Mutating a minibinder against a Prunus LOB domain protein

The target is a LOB domain-containing protein from Prunus.

Target sequence, possibly a single domain: MENRDQGAAQNHACASCKQQRRKCDETCEMAPYFPASRYSEFQNAHKIFGVSNIQKIMAMAAPDRRQAAAESILTEGNARKNYPVHGCLGIIRGLNAQIQGLERELHIMKQHLELCKEKEELDGKKNQSKEEDLQHDQSDGLNFPSQILPDLARL

Starting binder sequence: SAEEDIEKIKELYEEIKEILEEIDDTDDGDEIIEKSEEIIEKLEQAIEAGENIIEALELLIEAYGLIAEPDERHDGEEEALNAILFGEEA

A model of the two together, with the target as the first chain:
Amino acid sequence: MENRDQGAAQNHACASCKQQRRKCDETCEMAPYFPASRYSEFQNAHKIFGVSNIQKIMAMAAPDRRQAAAESILTEGNARKNYPVHGCLGIIRGLNAQIQGLERELHIMKQHLELCKEKEELDGKKNQSKEEDLQHDQSDGLNFPSQILPDLARL
Amino acid sequence: SAEEDIEKIKELYEEIKEILEEIDDTDDGDEIIEKSEEIIEKLEQAIEAGENIIEALELLIEAYGLIAEPDERHDGEEEALNAILFGEEA
Repeated sequence: MENRDQGAAQNHACASCKQQRRKCDETCEMAPYFPASRYSEFQNAHKIFGVSNIQKIMAMAAPDRRQAAAESILTEGNARKNYPVHGCLGIIRGLNAQIQGLERELHIMKQHLELCKEKEELDGKKNQSKEEDLQHDQSDGLNFPSQILPDLARL
Repeated sequence: SAEEDIEKIKELYEEIKEILEEIDDTDDGDEIIEKSEEIIEKLEQAIEAGENIIEALELLIEAYGLIAEPDERHDGEEEALNAILFGEEA
């Protein structure tokens, strides 16, 4: 009896076995790390590394780091689509610059907060216990700008 | 995962934008302080998520160094280090 859904065997093949046109079974060492659902990402990585180098990287990684190594392999393949020369190093450089931007905004926000706290403390001492809208009276208050958030979409 | 951290950063950015609008709508100094503290917490979370993404990508640099021949690994490691330290093209 033939089952026309036997294309399911290819659908269950991990990305590595699918790329190599191999049968994928329970003994496949690549299957846990490169599922069929990530086949297009595996193709990107294959173009950069080749299957032999991917297998070498996986074998050299410590067992508890193999999932991270697989993710890094796929990420490098994807990164080289947009950053053919630098790949993930280009992404890391951009991220570091954006984190430095966030740290500057955080510092500014903390300074502004301290000025607000000092203003509220002084108002409580100077103007009795009743709350008044003293932000209205201060023209040199720090206006928090503009662009707090670096554009992570460039990644 | 890097995908989860990216989505978290996007969510944090939207939350921060919303809080900034709330700050613009109030003259209450105590309310401004409270909301500013909330923004600070979210900025710190976004920075941490960004650092987690970088750590994941740095595992690739380490793995690349493991597969190169000794001479190739030396060149690849030096180029990667130069790019990180000096921002120069490898």

All structures and binding effects described here are computed, not measured.

The first candidate carries D30E in binder helix 2 and I84Q in helix 3. Asp30 sits near the like-charged target Glu120, while Ile84 has no lasting contact. Predicted affinity is higher, making this the running best. The binder shifts, but its Glu30 still faces the same negative charge and its Gln84 finds no partner, so the contacts do not explain the gain.

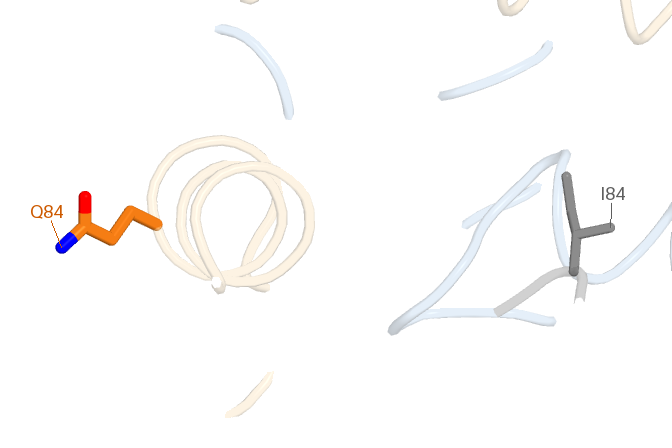
I84Q, with the old binder overlaid on the new pose and no target residue near enough to draw; close-ups show old side chains gray, new ones orange and target residues blue. Dashes in these pictures mark polar contacts in a single prediction; some don't hold up in repeat predictions, and the text doesn't count them.

Next come I9M in helix 1, D27Y in a loop and L85A in helix 3. Ile9 rests on target Leu149, Asp27 grazes target Gln135, and Leu85 brushes target Ile48, Phe49 and Asn53. Predicted affinity is about the same, and the running best stands. Met9 additionally reaches target Leu95 while the other two positions lose touch, so small gains and losses may cancel.

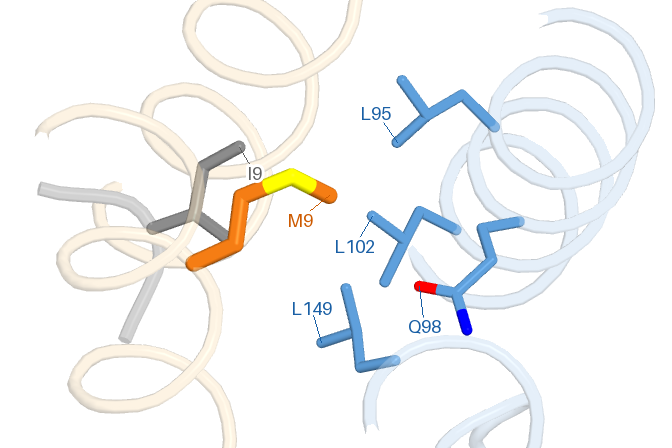
I9M with target Leu95, Gln98, Leu102 and Leu149.

The third candidate combines E58Q in helix 2 with L85E and F86L. Glu58 skims target Ile92, Leu85 has the light contacts just described, and Phe86 lies against target Ile48 and Arg80. The calculation has no preference, and nothing is kept. Gln58 still skims its neighbor, but positions 85 and 86 disengage, suggesting that helix 3 contributes little here.

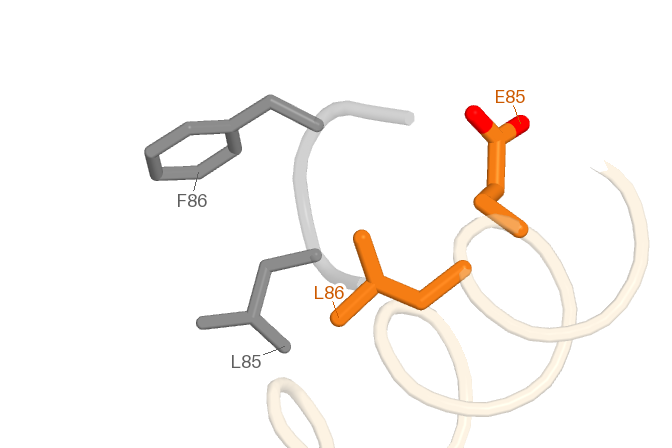
F86L and L85E, with the old binder overlaid on the new pose and no target residue near enough to draw.

I16L, L60F and E89L alter one position in each helix. Ile16 touches target Phe144, Leu60 touches target Ser72, and Glu89 has no regular partner. The candidate comes out level in the prediction and is set aside. Leu16 keeps its contact and Leu89 gains none. Phe60 meets target Glu71 and Thr75 and forms a backbone hydrogen bond with target Ser72, apparently without net benefit.

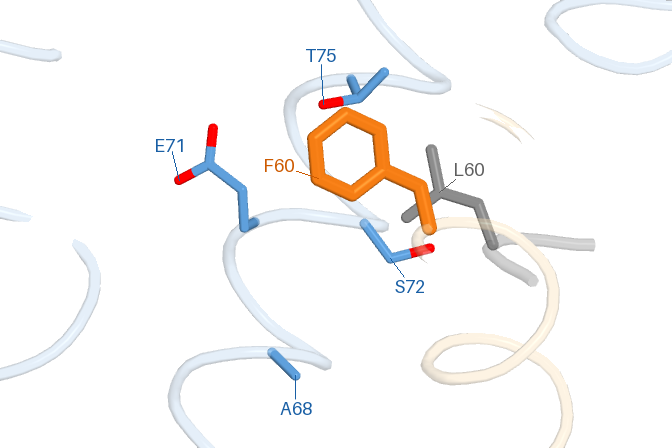
L60F with target Ala68, Glu71, Ser72 and Thr75.

A63F and Y64F change neighbors in helix 2, where Ala63 makes no lasting contact and Tyr64 leans on target Phe49 and Ile57. Expected affinity hardly moves, and neither is retained. Phe63 reaches target Arg65 and Ala69, while Phe64 moves to target Ser72 and Ile73. The rings seem to exchange one patch for a comparable one.

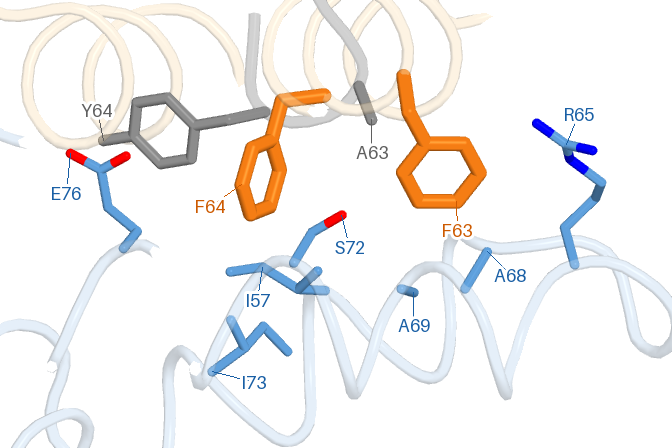
Y64F and A63F with target Ile57, Arg65, Ala69, Ser72 and Ile73 among the residues drawn.

The sixth candidate introduces G50L and L60V in helix 2, along with L85I. Gly50 scarcely reaches target Ile99, Leu60 rests on target Ser72, and Leu85 brushes the patch around target Phe49. The combination is expected to enhance affinity and becomes the running best. Leu50 now fits against target Gln98 and Ile99, Val60 adds target Thr75, and Ile85 has no steady partner. In the adjusted pose, binder Tyr13 and Tyr64 hydrogen-bond to target Gln98 and Glu76, respectively. Replacing glycine plausibly fills a gap and steadies the helix, though no single mutation can be credited.

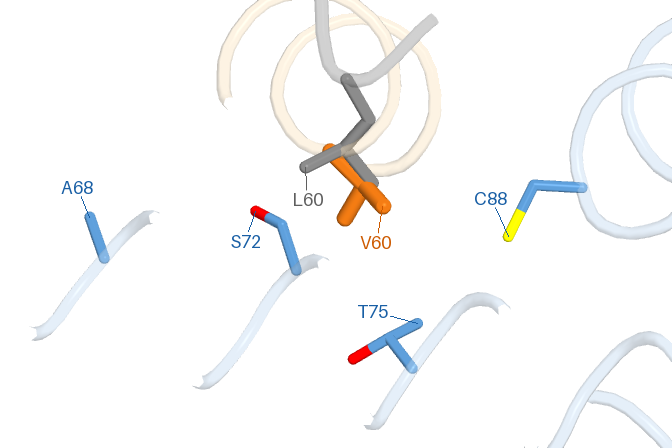
L60V with target Ala68, Ser72, Thr75 and Cys88.

Y13K in helix 1 is paired with I54T in helix 2. Besides its hydrogen bond, Tyr13 contacts target Leu102 and Phe144, and Ile54 sits against target Leu95 and Asn96. Predicted affinity is lower, and the pair is dropped. Lys13 only grazes target Leu155, Thr54 only grazes target Ile92, and binder Ile6 and Ile9 lose contacts too. Polar side chains probably cover this largely nonpolar surface poorly, but either mutation could be responsible.

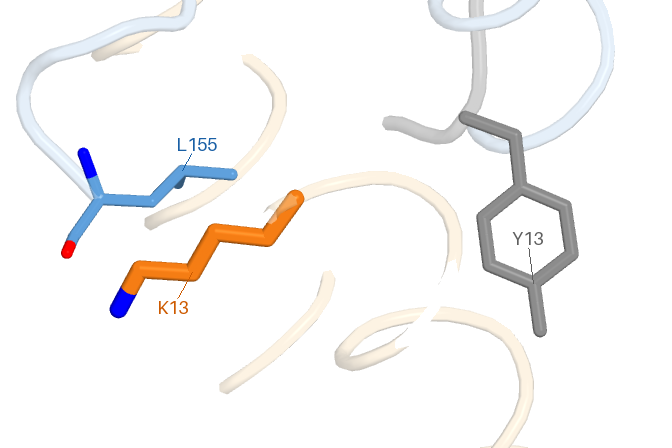
Y13K with target Leu155, the old binder overlaid on the new pose.

G29Y and E37F lie early in helix 2. Gly29 is just within reach of target Glu120, and Glu37 touches target Leu113 while forming a salt bridge with target Lys117. The prediction is a tie, leaving the running best in place. Tyr29 lies along target Lys119 and Glu120, and Phe37 keeps both neighbors without the charge pair. Added surface contact may offset the lost bridge.

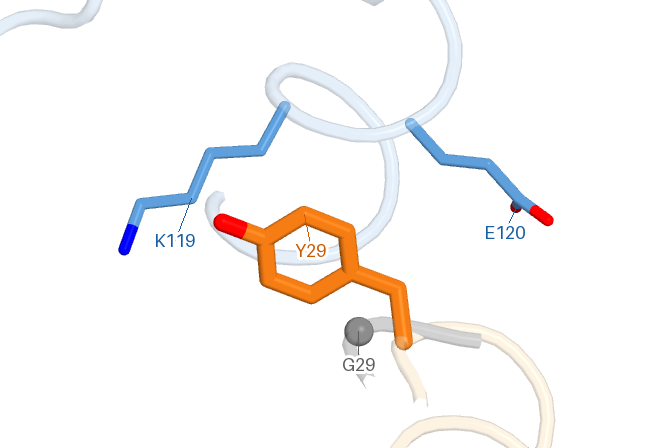
G29Y with target Lys119 and Glu120.

The ninth candidate contains Y13F, I16L and Y64M. The two tyrosines hydrogen-bond to target Gln98 and Glu76 amid nonpolar contacts, whereas Ile16 now has no stable partner. Computed affinity is essentially unchanged, and none is adopted. Phe13 nestles among target Leu102, Ile148, Leu149 and Leu152, Met64 meets target Phe49, Ser72 and Ile73, and Leu16 stays unengaged. The hydrogen bonds appear dispensable when large hydrophobic side chains remain.

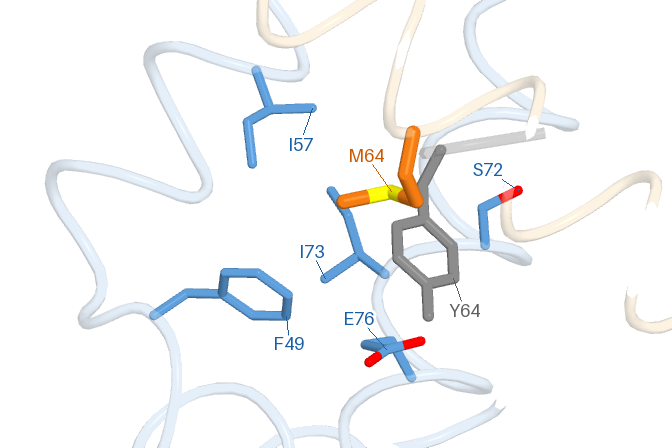
Y64M with target Phe49, Ile57, Ser72, Ile73 and Glu76.

G29L, I40E and V60L span helix 2. Gly29 skims target Glu120, Ile40 sits among target Leu106, Met109, Lys110 and Leu113, and Val60 touches target Ser72 and Thr75. Predicted affinity is similar, so the running best is retained. The binder docks differently, however: Leu29 meets target Asp123, Glu40 forms a salt bridge with target Lys117, and Leu60 meets target Ile92. The tie may reflect this new arrangement rather than tolerance of charge at the original site.

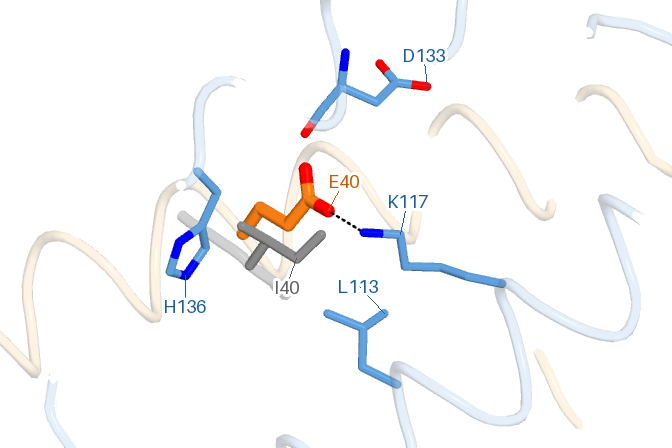
I40E with target Leu113, Lys117, Asp133 and His136, the old binder overlaid on the new pose.

K17R and L20V in helix 1 accompany F86L. Of the old residues, only Leu20 consistently touches the target, at Ser139 and Leu142. The calculation rates the candidate about equal, and it is not kept. Arg17 reaches target Leu149, perhaps compensating for the shorter Val20 losing contact, while Leu86 remains unengaged.

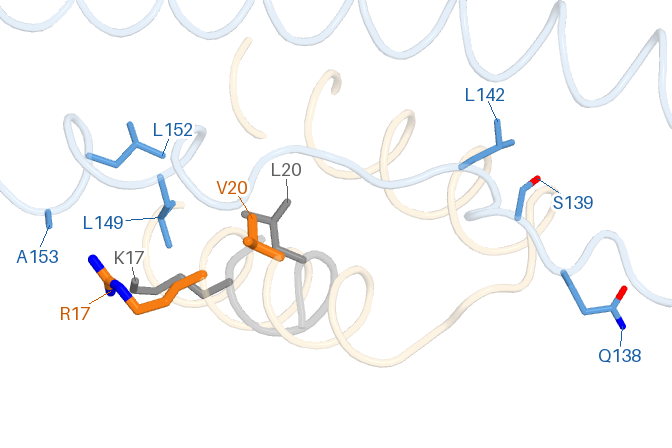
L20V and K17R with target Gln138, Ser139, Leu142, Leu149, Leu152 and Ala153.

The twelfth candidate joins Y13E to I47Y in helix 2. Tyr13 engages target Gln98, Leu102 and Phe144, and Ile47 lies against target Leu102 and Glu103. The pair is strongly disfavored by the calculation and discarded. Glu13 touches only target Leu149, Tyr47 adds target Ile99, and binder Ile39 separates from target Met109. A charge among hydrophobic residues is a likely cost, echoing Y13K, although the bulkier Tyr47 may also displace the helix.

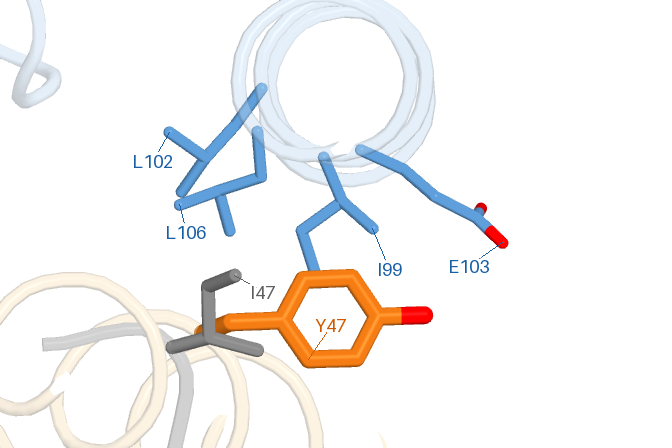
I47Y with target Ile99, Leu102, Glu103 and Leu106.

L50Q comes with the loop mutation I67Y. Leu50 contacts target Gln98 and Ile99, and Ile67 grazes target Asn53. Expected affinity holds about steady, and neither is carried forward. Gln50 lies against target Leu95 and Ile99, while Tyr67 finds no partner. Position 50 may therefore need reach more than strict hydrophobicity.

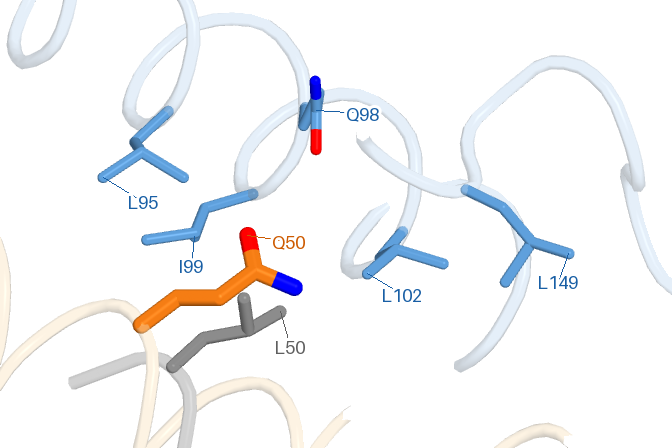
L50Q with target Leu95, Gln98, Ile99, Leu102 and Leu149.

D24K and L43K place lysines in helices 1 and 2. Asp24 is near the like-charged target Asp137, and Leu43 rests on target Leu106. The candidate comes out ahead in the prediction and becomes the running best. Lys43 runs along target Leu102, Leu106 and Met109 and forms a salt bridge with target Glu105, while Lys24 has no lasting contact. Lysine's hydrocarbon stem and charged tip plausibly suit a nonpolar patch edged by an acid, though relief of repulsion at position 24 may also contribute.

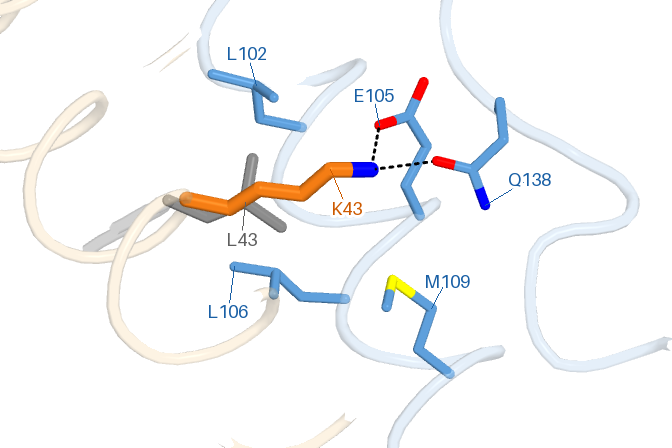
L43K with target Leu102, Glu105, Leu106, Met109 and Gln138.

I9L and L50I each exchange a residue for its isomer. Both old side chains now touch target Phe144, and Leu50 also touches target Ile99. The pair is expected to reduce affinity and is not kept. Leu9 moves to target Leu149 and Ile50 to target Leu95 and Ile99, so both leave the phenylalanine. Altered branching probably spoils the fit around that ring, though the two effects cannot be separated.

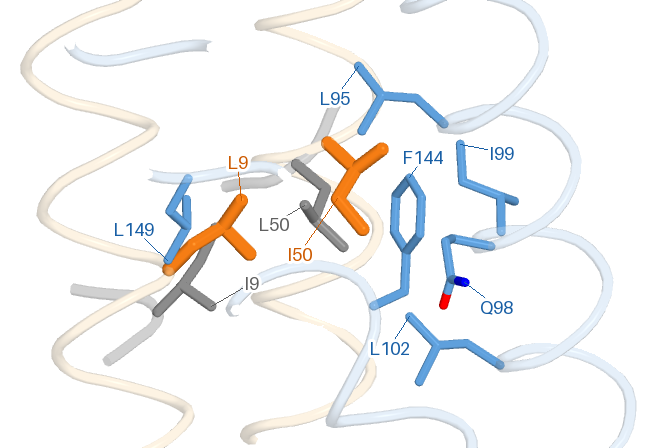
L50I and I9L with target Leu95, Gln98, Ile99, Leu102, Phe144 and Leu149.

The best design overall is the fourteenth candidate, carrying D24K, D30E, L43K, G50L, L60V, I84Q and L85I. Its predicted affinity is far higher than the starting binder's, and its interface is modelled with confidence.

Final binder sequence: SAEEDIEKIKELYEEIKEILEEIKDTDDGEEIIEKSEEIIEKKEQAIEALENIIEALELVIEAYGLIAEPDERHDGEEEALNAQIFGEEA

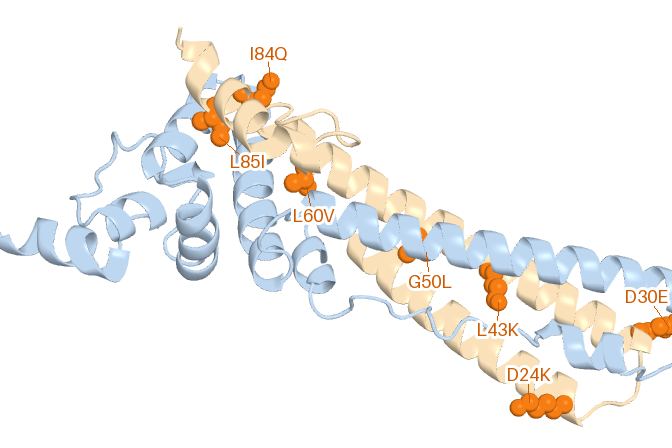
The final complex, with the target pale blue, the binder pale orange and side chains that differ from the start as orange spheres.

The predictions favor a long binder helix that lays a hydrophobic stripe along the target from Cys88 to Glu120. Binder Ile33, Ile39, Ile40, Ile47, Leu50, Ile53, Ile54, Leu57 and Ile61 form that stripe, with position 50 also accepting glutamine. Complementary charges border it: binder Glu37, Lys43 and Glu44 pair with target Lys117, Glu105 and Lys110, respectively, although the first bridge is replaceable. Elsewhere on the binder, the calculation favors an aromatic ring at 13, accepts several large side chains at 64, and responds little to lost helix 3 contacts.

The changes to avoid, each inferred from paired mutations, are a charge at binder position 13, a small polar residue at 54, a bulky ring at 47, and altered branching at 9 and 50 around target Phe144. Extra aromatic residues at the margins of the interface bring no predicted gain.